Mutating a helical minibinder against MraZ

The site on MraZ, a transcriptional regulator from a Calditrichota bacterium, mixes two kinds of chemistry. Aliphatic and aromatic side chains offer surface to bury, but acidic and basic groups lie close beside them. A binder has to cover the oily parts without stranding the charged ones away from water.

Target sequence: MARYNFTGEYSCTLDSKRRFNLPSAIRKLIGPEAESTLVFAPGIEENNIYVYPLDEWNKLVARLSKVPMNNHRAQRFIRRFVGGAYQVAIDSQGRLMPPKNLYDKMGIKNEMIILGTINKLEVWDPRTYQAYLDEDKLSLAELVEEINFTDQNHDAAG

Starting binder: SRWEEVLARFRRAVEPYVKDNPKAQAFMLIFLGPGETLEQLLRFVLRLGVEDPEARRRITRLAAELAEAGPEQLEEEARQ

Co-folded model of the target and the binder:
Amino acid sequence: MARYNFTGEYSCTLDSKRRFNLPSAIRKLIGPEAESTLVFAPGIEENNIYVYPLDEWNKLVARLSKVPMNNHRAQRFIRRFVGGAYQVAIDSQGRLMPPKNLYDKMGIKNEMIILGTINKLEVWDPRTYQAYLDEDKLSLAELVEEINFTDQNHDAAG
Amino acid sequence: SRWEEVLARFRRAVEPYVKDNPKAQAFMLIFLGPGETLEQLLRFVLRLGVEDPEARRRITRLAAELAEAGPEQLEEEARQ
């Protein structure tokens, strides 16, 4: 099993000081190995934000160190991904002040959706998230049908 | 392991579609692991834009095999 099992969808709102309360279901899963720190990084599609407990972030960085240096395009992406990441402390009351620059880049204003996606969280602007769900639903159904079609027509001779 | 063997075949199958796609390359190198669910893998296949139906079916089948093998790989890693 993965160290973290983040699940669920939560609506959160920034207060006047640009802080939000981490949902209690999420906070209680974050152990001391995360050092009360979450890392906010640009999502791979650049329309959301990935959020990792610090211990998970360190494992991810360790995997990044294995990417060959001669993979110049991957190395460029890694530099932008790591260089665009912000470490944010969870205060004693369970609140976070997320990085304004990253939120602005992703079009996230005062309201946000937080998704648990097992070893990380995703932060979305609510409208962007709804558009994403609408588009993916139709296309994923087509791919699922291809799996079922292939299974039903699978040549037993192999 | 079985997950690693299927992953190698998956990487080869998607190579033509990722080589000029920096976001897809980053997924393959950074984010792809045994914890990816079938839905996550299918979203990735969709984003590759594979238009050849035979190639898409082959890649999609490999994605399903990866999703099936992933839980066992995670259990193996957790025992360490």

The 80-residue binder lays helix 2 against a patch that includes the target's Ile44, Tyr50, Leu60 and Phe77. Helices 3 and 4 meet the target's stretch from Tyr132 to Ile147. All structures and outcomes here are computed, and none is measured. In each trial a script mutates the best design so far, called the parent sequence, and the variant is compared with that parent.

Trial 1. F27N/E39L/R43V alters helices 2 and 3. The binder's Phe27 and Glu39 only graze the target's Ile44 and Leu140, while Arg43 hydrogen-bonds to Tyr132, forms a salt bridge with Asp136 and packs against both and Leu140. Predicted affinity falls, and no reliable complex emerges. Valine cannot make arginine's polar bonds, which is a plausible cause, although the three mutations are not separated.

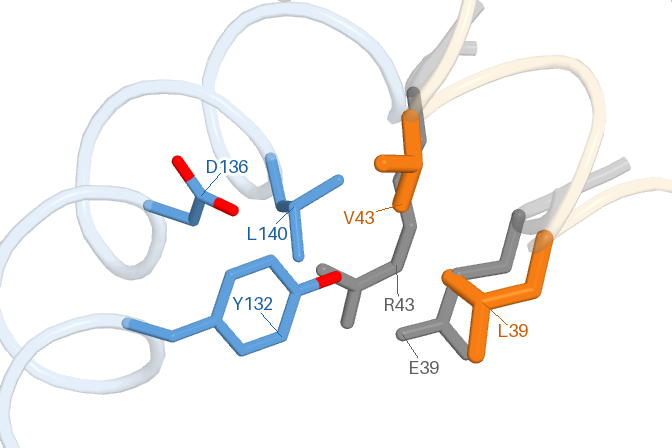
R43V and E39L near the target's Tyr132, Asp136 and Leu140, with old side chains in gray, new ones in orange and target residues in blue. Here and below, any dashes link polar atoms that lie close in one sampled model; the discussion ignores those that don't recur across predictions.

Trial 2. L74Y replaces a helix 4 leucine that brushes the target's Met1. The variant scores about level with the parent sequence in silico and is not kept. Tyr74 packs on the target's Ala2 and Asn119 and hydrogen-bonds to Glu56 and the backbone of Tyr4. These added contacts do not explain the flat result.

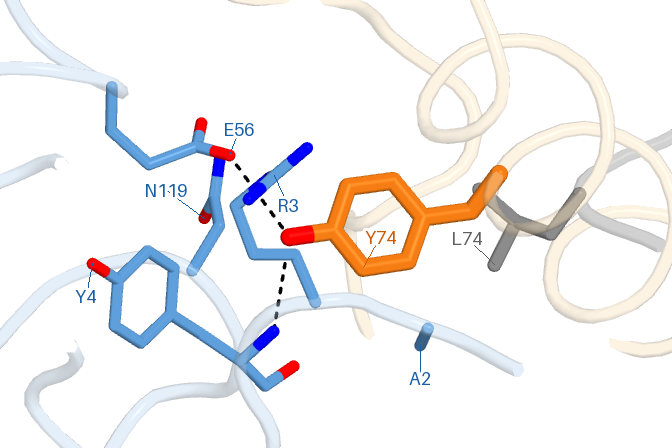
L74Y beside the target's Ala2, Tyr4, Glu56 and Asn119.

Trial 3. K23S/F31W/L42K changes three interface residues. In helix 2, Lys23 rests on the target's Ile44, and Phe31 on Ile44, Tyr50 and Phe81; in helix 3, Leu42 lies against Leu143 and Ile147. The variant is expected to be a weaker binder, and its placement is uncertain. A charge on a nonpolar patch, a larger ring or the shortened side chain at 23 could each be responsible.

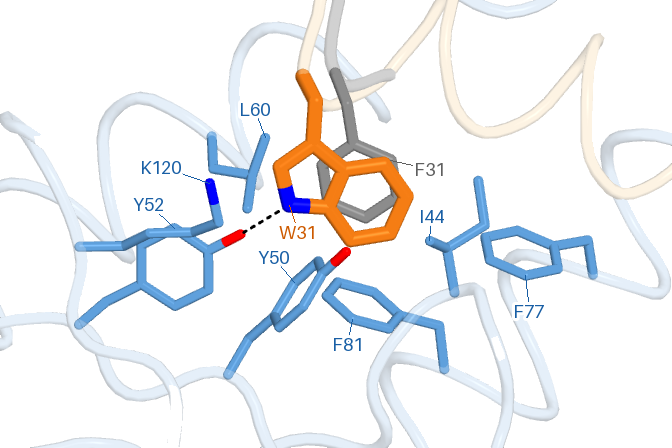
F31W among the target's Ile44, Tyr50, Phe77 and Phe81.

Trial 4. F31L/L46Q/A78L touches helices 2, 3 and 4. Phe31 contacts the target's Ile44, Tyr50 and Phe81, Leu46 packs on Ser139, and Ala78 has no steady partner. Predicted affinity hardly moves, so the parent sequence stays. Leu31 keeps Ile44 and Tyr50, Gln46 just reaches Leu140, Leu78 meets Ala2, and the binder's Lys23 leaves Ile44. The ring at 31 seems dispensable, unless gains and losses are cancelling.

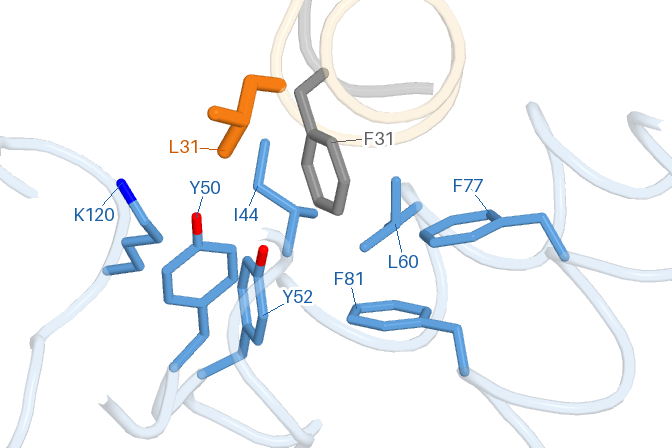
F31L with the target's Ile44, Tyr50 and Phe81.

Trial 5. In F27L/R56P/E75P, Phe27 and Glu75 have only glancing contact with the target's Ile44 and Met1. Arg56, in helix 4, packs on Leu143 and forms a salt bridge with Glu146. This variant underperforms in silico and has no dependable docked structure. Proline lacks the amide hydrogen that helical bonding uses, so two of them may distort helix 4, in addition to removing the salt bridge.

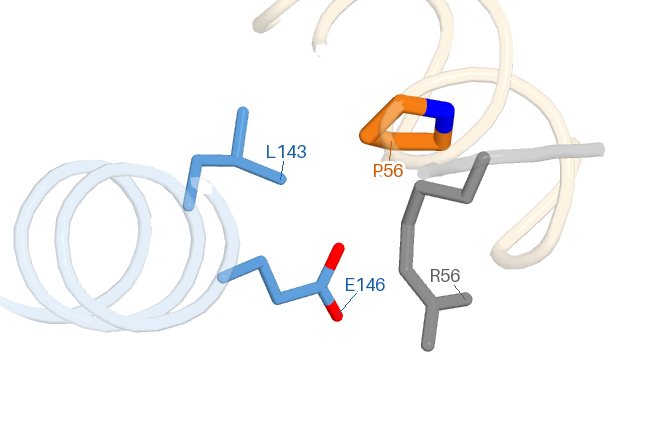
R56P, laid onto the earlier design's pose, near the target's Leu143 and Glu146.

Trial 6. K23D reverses the charge of the helix 2 lysine that lies on the target's Ile44. The modelled interface deteriorates, leaving the binding mode unresolved. Aspartate has little hydrocarbon to lay on isoleucine, and it would probably be repelled by the target's neighbouring Glu45 and Glu46.

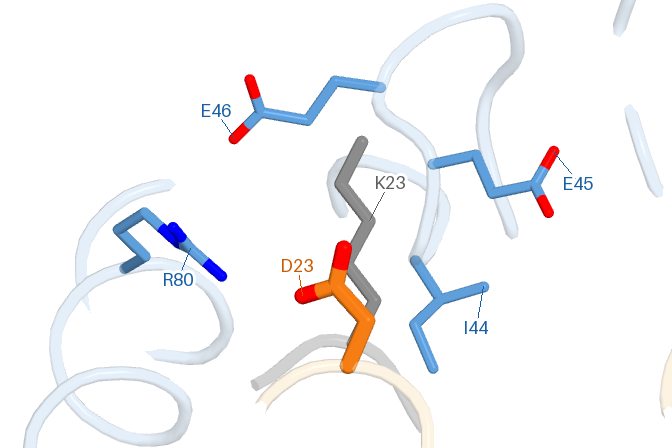
K23D beside the target's Ile44, Glu45 and Glu46.

Trial 7. L42Q puts an amide in helix 3, where leucine packs on the target's Leu143 and Ile147. Predicted affinity falls, with no convincing arrangement of the two chains. Glutamine would likely give up water here without finding hydrogen-bond partners. The lysine in trial 3 would face a similar cost, suggesting that position 42 needs to be nonpolar.

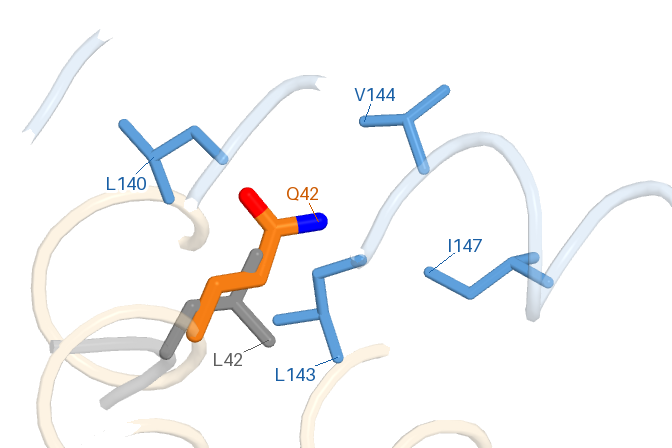
L42Q facing the target's Leu140, Leu143, Val144 and Ile147.

Trial 8. T60E lengthens and charges a helix 4 residue that touches the target's Ile147. The variant scores below the parent sequence in the prediction, which cannot place it with confidence. A carboxylate probably suits neither the nonpolar Ile147 nor the acidic Glu146 next to it.

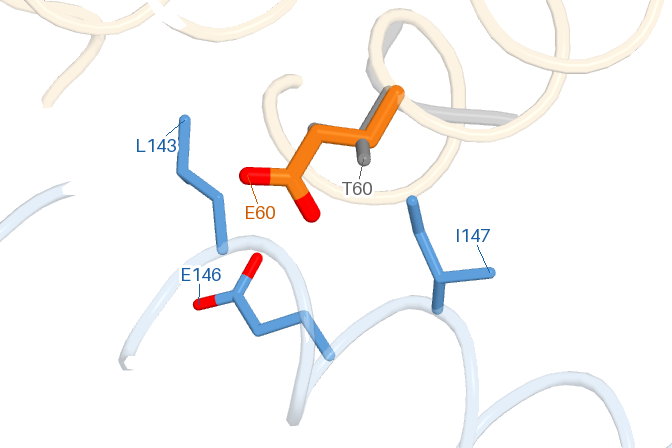
T60E, laid onto the earlier design's pose, near the target's Leu143, Glu146 and Ile147.

Trial 9. I30W enlarges a helix 2 residue nestled among the target's Leu60, Leu64, Phe77 and Ile78. A weaker binder is expected, and no trustworthy complex forms in the model. Both side chains are hydrophobic, so shape is the likely problem: a pocket that fits isoleucine may have no room for a rigid indole.

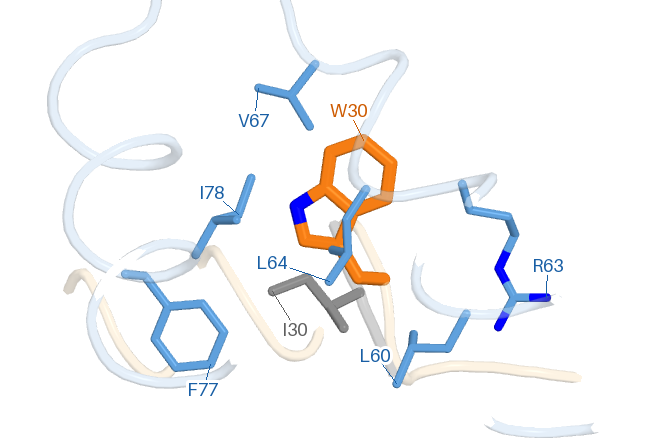
I30W among the target's Leu60, Leu64, Phe77 and Ile78.

Trial 10. T60W places an aromatic side chain where the binder's threonine meets the target's Ile147. It underperforms in silico, again without a settled binding mode. Glutamate and tryptophan differ chemically but are both larger than threonine, which suggests that space is tight here.

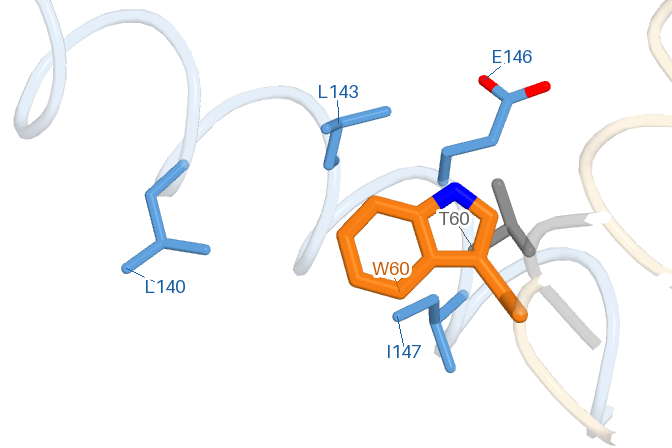
T60W near the target's Leu140, Leu143, Glu146 and Ile147.

Trial 11. E39Q/R61E/L74P changes residues with only faint contacts: Glu39 to the target's Leu140, Arg61 to Thr150 and His154, and Leu74 to Met1. The modelled interface deteriorates and the docking becomes uncertain. So little contact is at stake that the cause may lie within the binder, perhaps the proline or the charge reversal in helix 4.

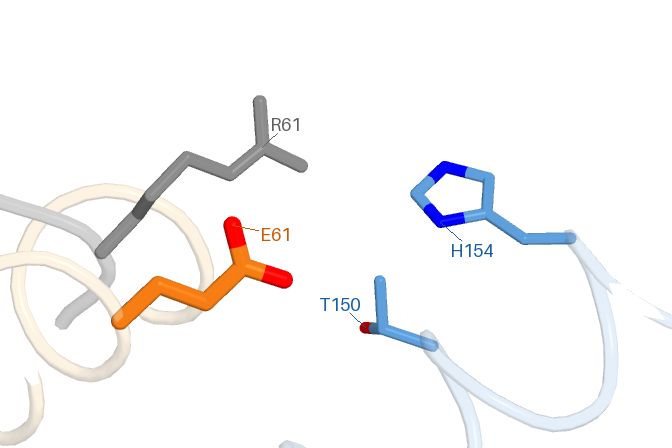
R61E near the target's Thr150 and His154.

Trial 12. R43P replaces the helix 3 arginine that bonds to the target's Tyr132 and Asp136 and packs on Leu140. Predicted affinity falls, and the chains find no reliable fit. As with valine in trial 1, the polar bonds become impossible. Proline may also bend the helix, so the arginine's own contribution remains unclear.

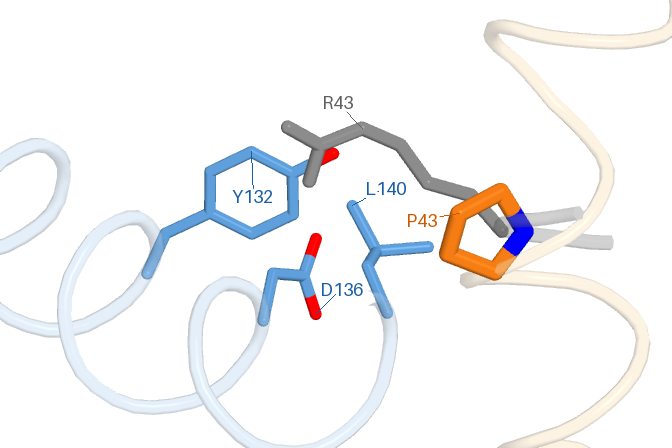
R43P, laid onto the earlier design's pose, near the target's Tyr132, Asp136 and Leu140.

Trial 13. F31N swaps a ring for a small amide in helix 2, where phenylalanine packs on the target's Ile44, Tyr50 and Phe81. Predicted affinity rises, and the variant becomes the parent sequence. Asn31 retains only Tyr50, but elsewhere the binder's Leu29 gains contact with Ile78 and its Arg47 with Tyr132. Less bulk may let the helices settle differently. Size alone is an incomplete explanation, since the variant carrying Leu31 showed no gain, though it had other mutations too.

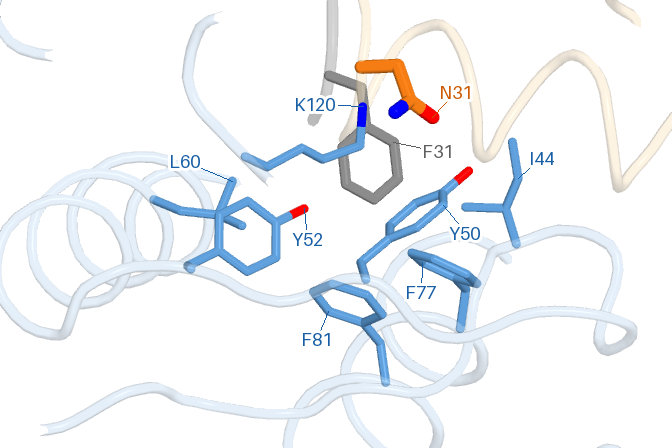
F31N among the target's Ile44, Tyr50, Phe77 and Phe81.

Trial 14. T60V exchanges a hydroxyl for a methyl group on the helix 4 residue touching the target's Ile147. The modelled interface is about as good as before, and threonine stays. Val60 still packs on Ile147. The binder's Arg47 gains a salt bridge with Glu45, while packing on Asp136, Leu143 and Glu146 thins. Unlike glutamate and tryptophan, valine matches threonine's shape, which probably explains why it is tolerated.

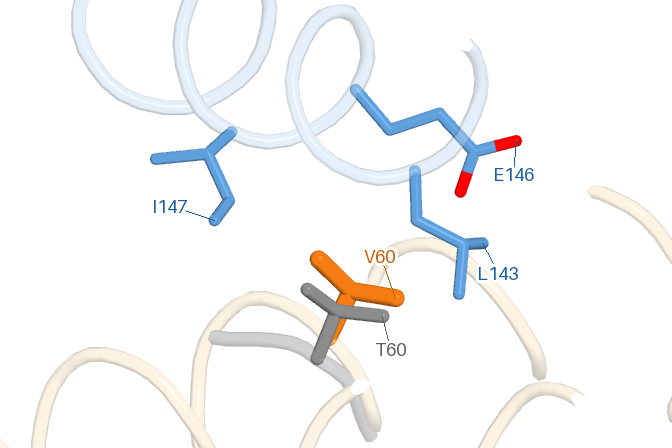
T60V beside the target's Leu143, Glu146 and Ile147.

Trial 15. Q25E adds a negative charge in helix 2, where glutamine hydrogen-bonds to the target's Arg73. Predicted affinity is essentially unchanged, and the mutation is set aside. Glu25 packs on Arg73 and forms a salt bridge with it. Trading one polar bond for another may yield little when water competes for both.

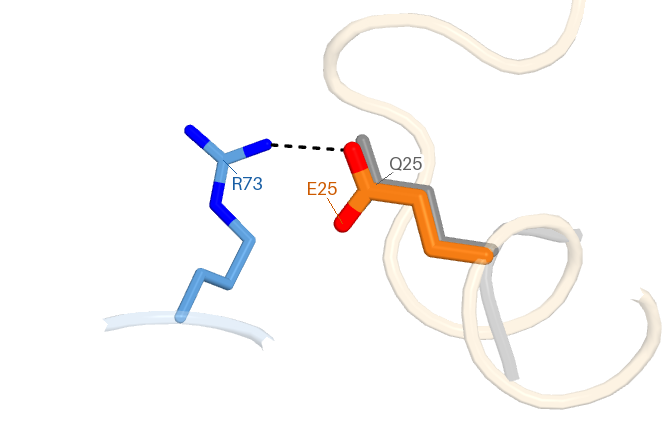
Q25E facing the target's Arg73.

Trial 16. G35H adds a side chain in the loop between helices 2 and 3, where glycine barely reaches the target's Ile118. The variant outperforms the parent sequence in silico and takes its place. His35 packs on Ile118 and Asn119 and hydrogen-bonds to Asn119. The imidazole appears to fill unused space, with a flat face for packing and nitrogens for polar partners.

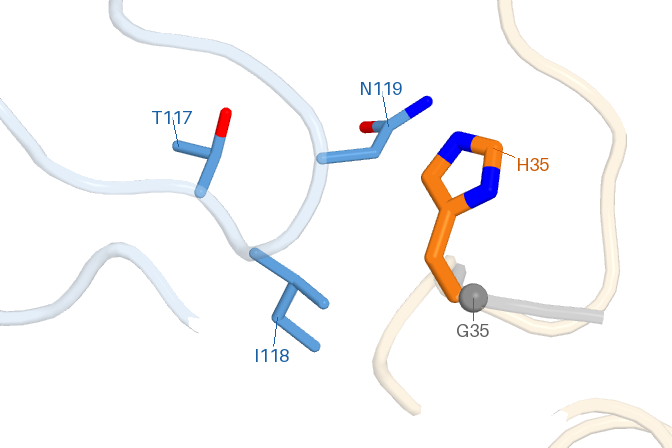
G35H beside the target's Thr117, Ile118 and Asn119.

Trial 17. D20E/L29K/R47Q alters a loop and helices 2 and 3. Asp20 forms a salt bridge with the target's Arg73. Leu29 packs on Leu64 and Phe77, and its backbone hydrogen-bonds to Arg63. Arg47 pairs with Glu45 and Asp136 and rests on Tyr132. Predicted affinity falls steeply, and no credible complex remains. Lysine would bring charge into a hydrophobic patch and glutamine cannot form salt bridges, but the loss cannot be assigned to any one mutation.

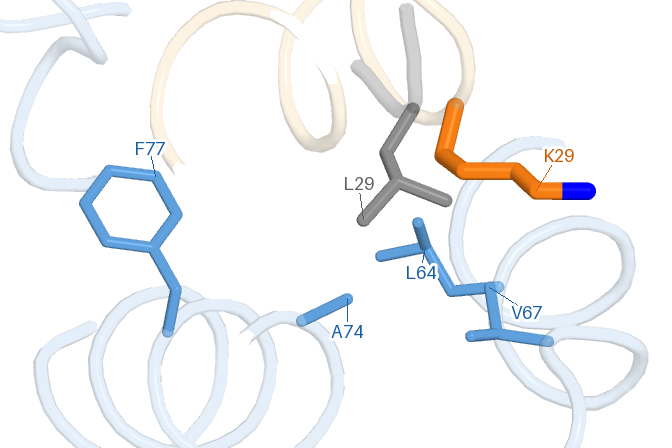
L29K near the target's Leu64, Val67, Ala74 and Phe77.

Trial 18. L7A/Q25E/L74Y combines a helix 1 mutation with two seen earlier. Leu7 has no steady target contact, Gln25 now packs on the target's Arg73, and Leu74 on Ala2. The combination is expected to be a stronger binder and becomes the parent sequence. Ala7 likewise has no steady contact, and Glu25 adds a salt bridge with Arg73. Tyr74 packs on the target's Arg3, Tyr4, Ile118 and Asn119 and hydrogen-bonds to the Tyr4 backbone, while the binder's His35 loses its hydrogen bond to Asn119. Q25E and L74Y were each neutral alone in earlier parents, so the gain may come from their pairing, the changed background or L7A.

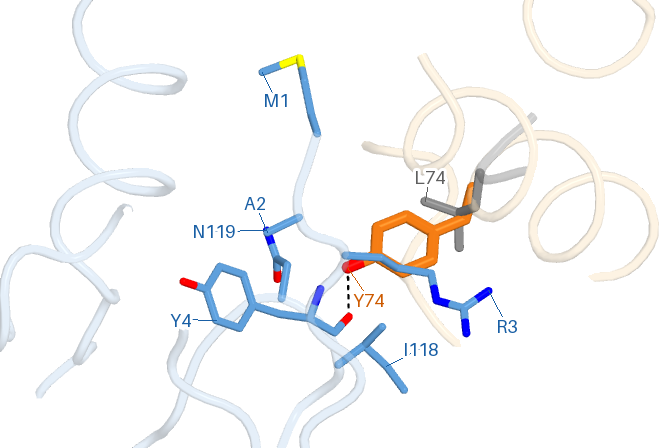
L74Y beside the target's Arg3, Tyr4, Ile118 and Asn119.

Trial 19. T60V is tried in this new background, where threonine packs on the target's Leu143 and Ile147. It scores on a par with the parent sequence in silico and is not adopted. Val60 keeps only Ile147, and the binder's Lys23 shifts from Glu46 to a salt bridge with Glu45. The threonine hydroxyl again seems to matter less than compact shape.

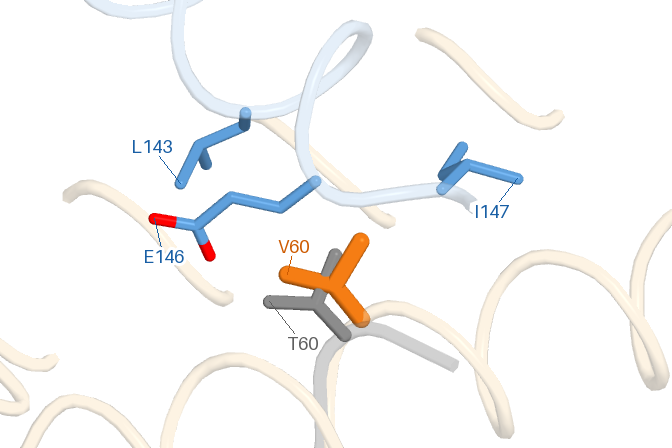
T60V with the target's Leu143, Glu146 and Ile147.

The best design is the trial 18 variant, carrying L7A/Q25E/F31N/G35H/L74Y. Its predicted affinity is far above that of the starting binder, and its interface is modelled with confidence.

Final binder: SRWEEVAARFRRAVEPYVKDNPKAEAFMLINLGPHETLEQLLRFVLRLGVEDPEARRRITRLAAELAEAGPEQYEEEARQ

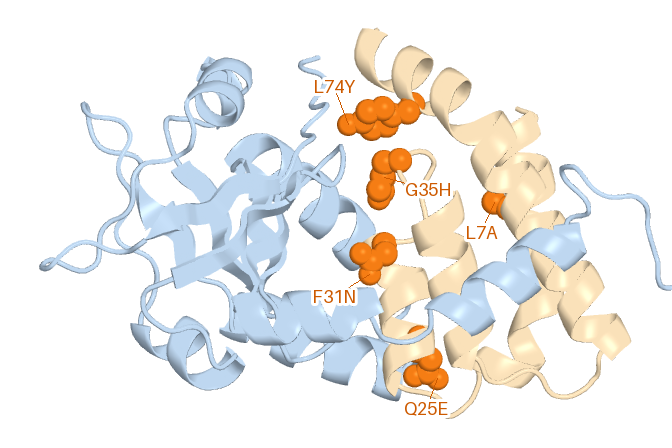
The final complex, with the target in pale blue, the binder in pale orange and side chains that differ from the start as orange spheres.

Against this target, the predictions favor well-fitted hydrophobic side chains at the heart of the interface. The binder's Ile30 fills the pocket around the target's Leu60, Leu64 and Phe77, and its Leu42 covers Leu143 and Ile147. Position 60 suits a small branched residue, threonine or valine. At 31, asparagine is preferred to phenylalanine, and in the final model it hydrogen-bonds to the target's Tyr50.

Around this core, the models favor complementary charge: the binder's Arg43 and Arg47 toward the target's Asp136, Arg56 toward Glu146, Asp20 and Glu25 toward Arg73, and Lys23 beside Glu45 and Glu46. Most of these pairings are not tested in isolation. Histidine at 35 extends the interface to the target's Ile118 and Asn119, as does tyrosine at 74, though the tyrosine accompanies a predicted gain only in combination.

The predictions disfavor tryptophan at 30 or 60, acidic residues at 23 or 60, polar residues at 42, and proline in the contacting helices. They also show that extra contacts alone do not guarantee a higher predicted affinity.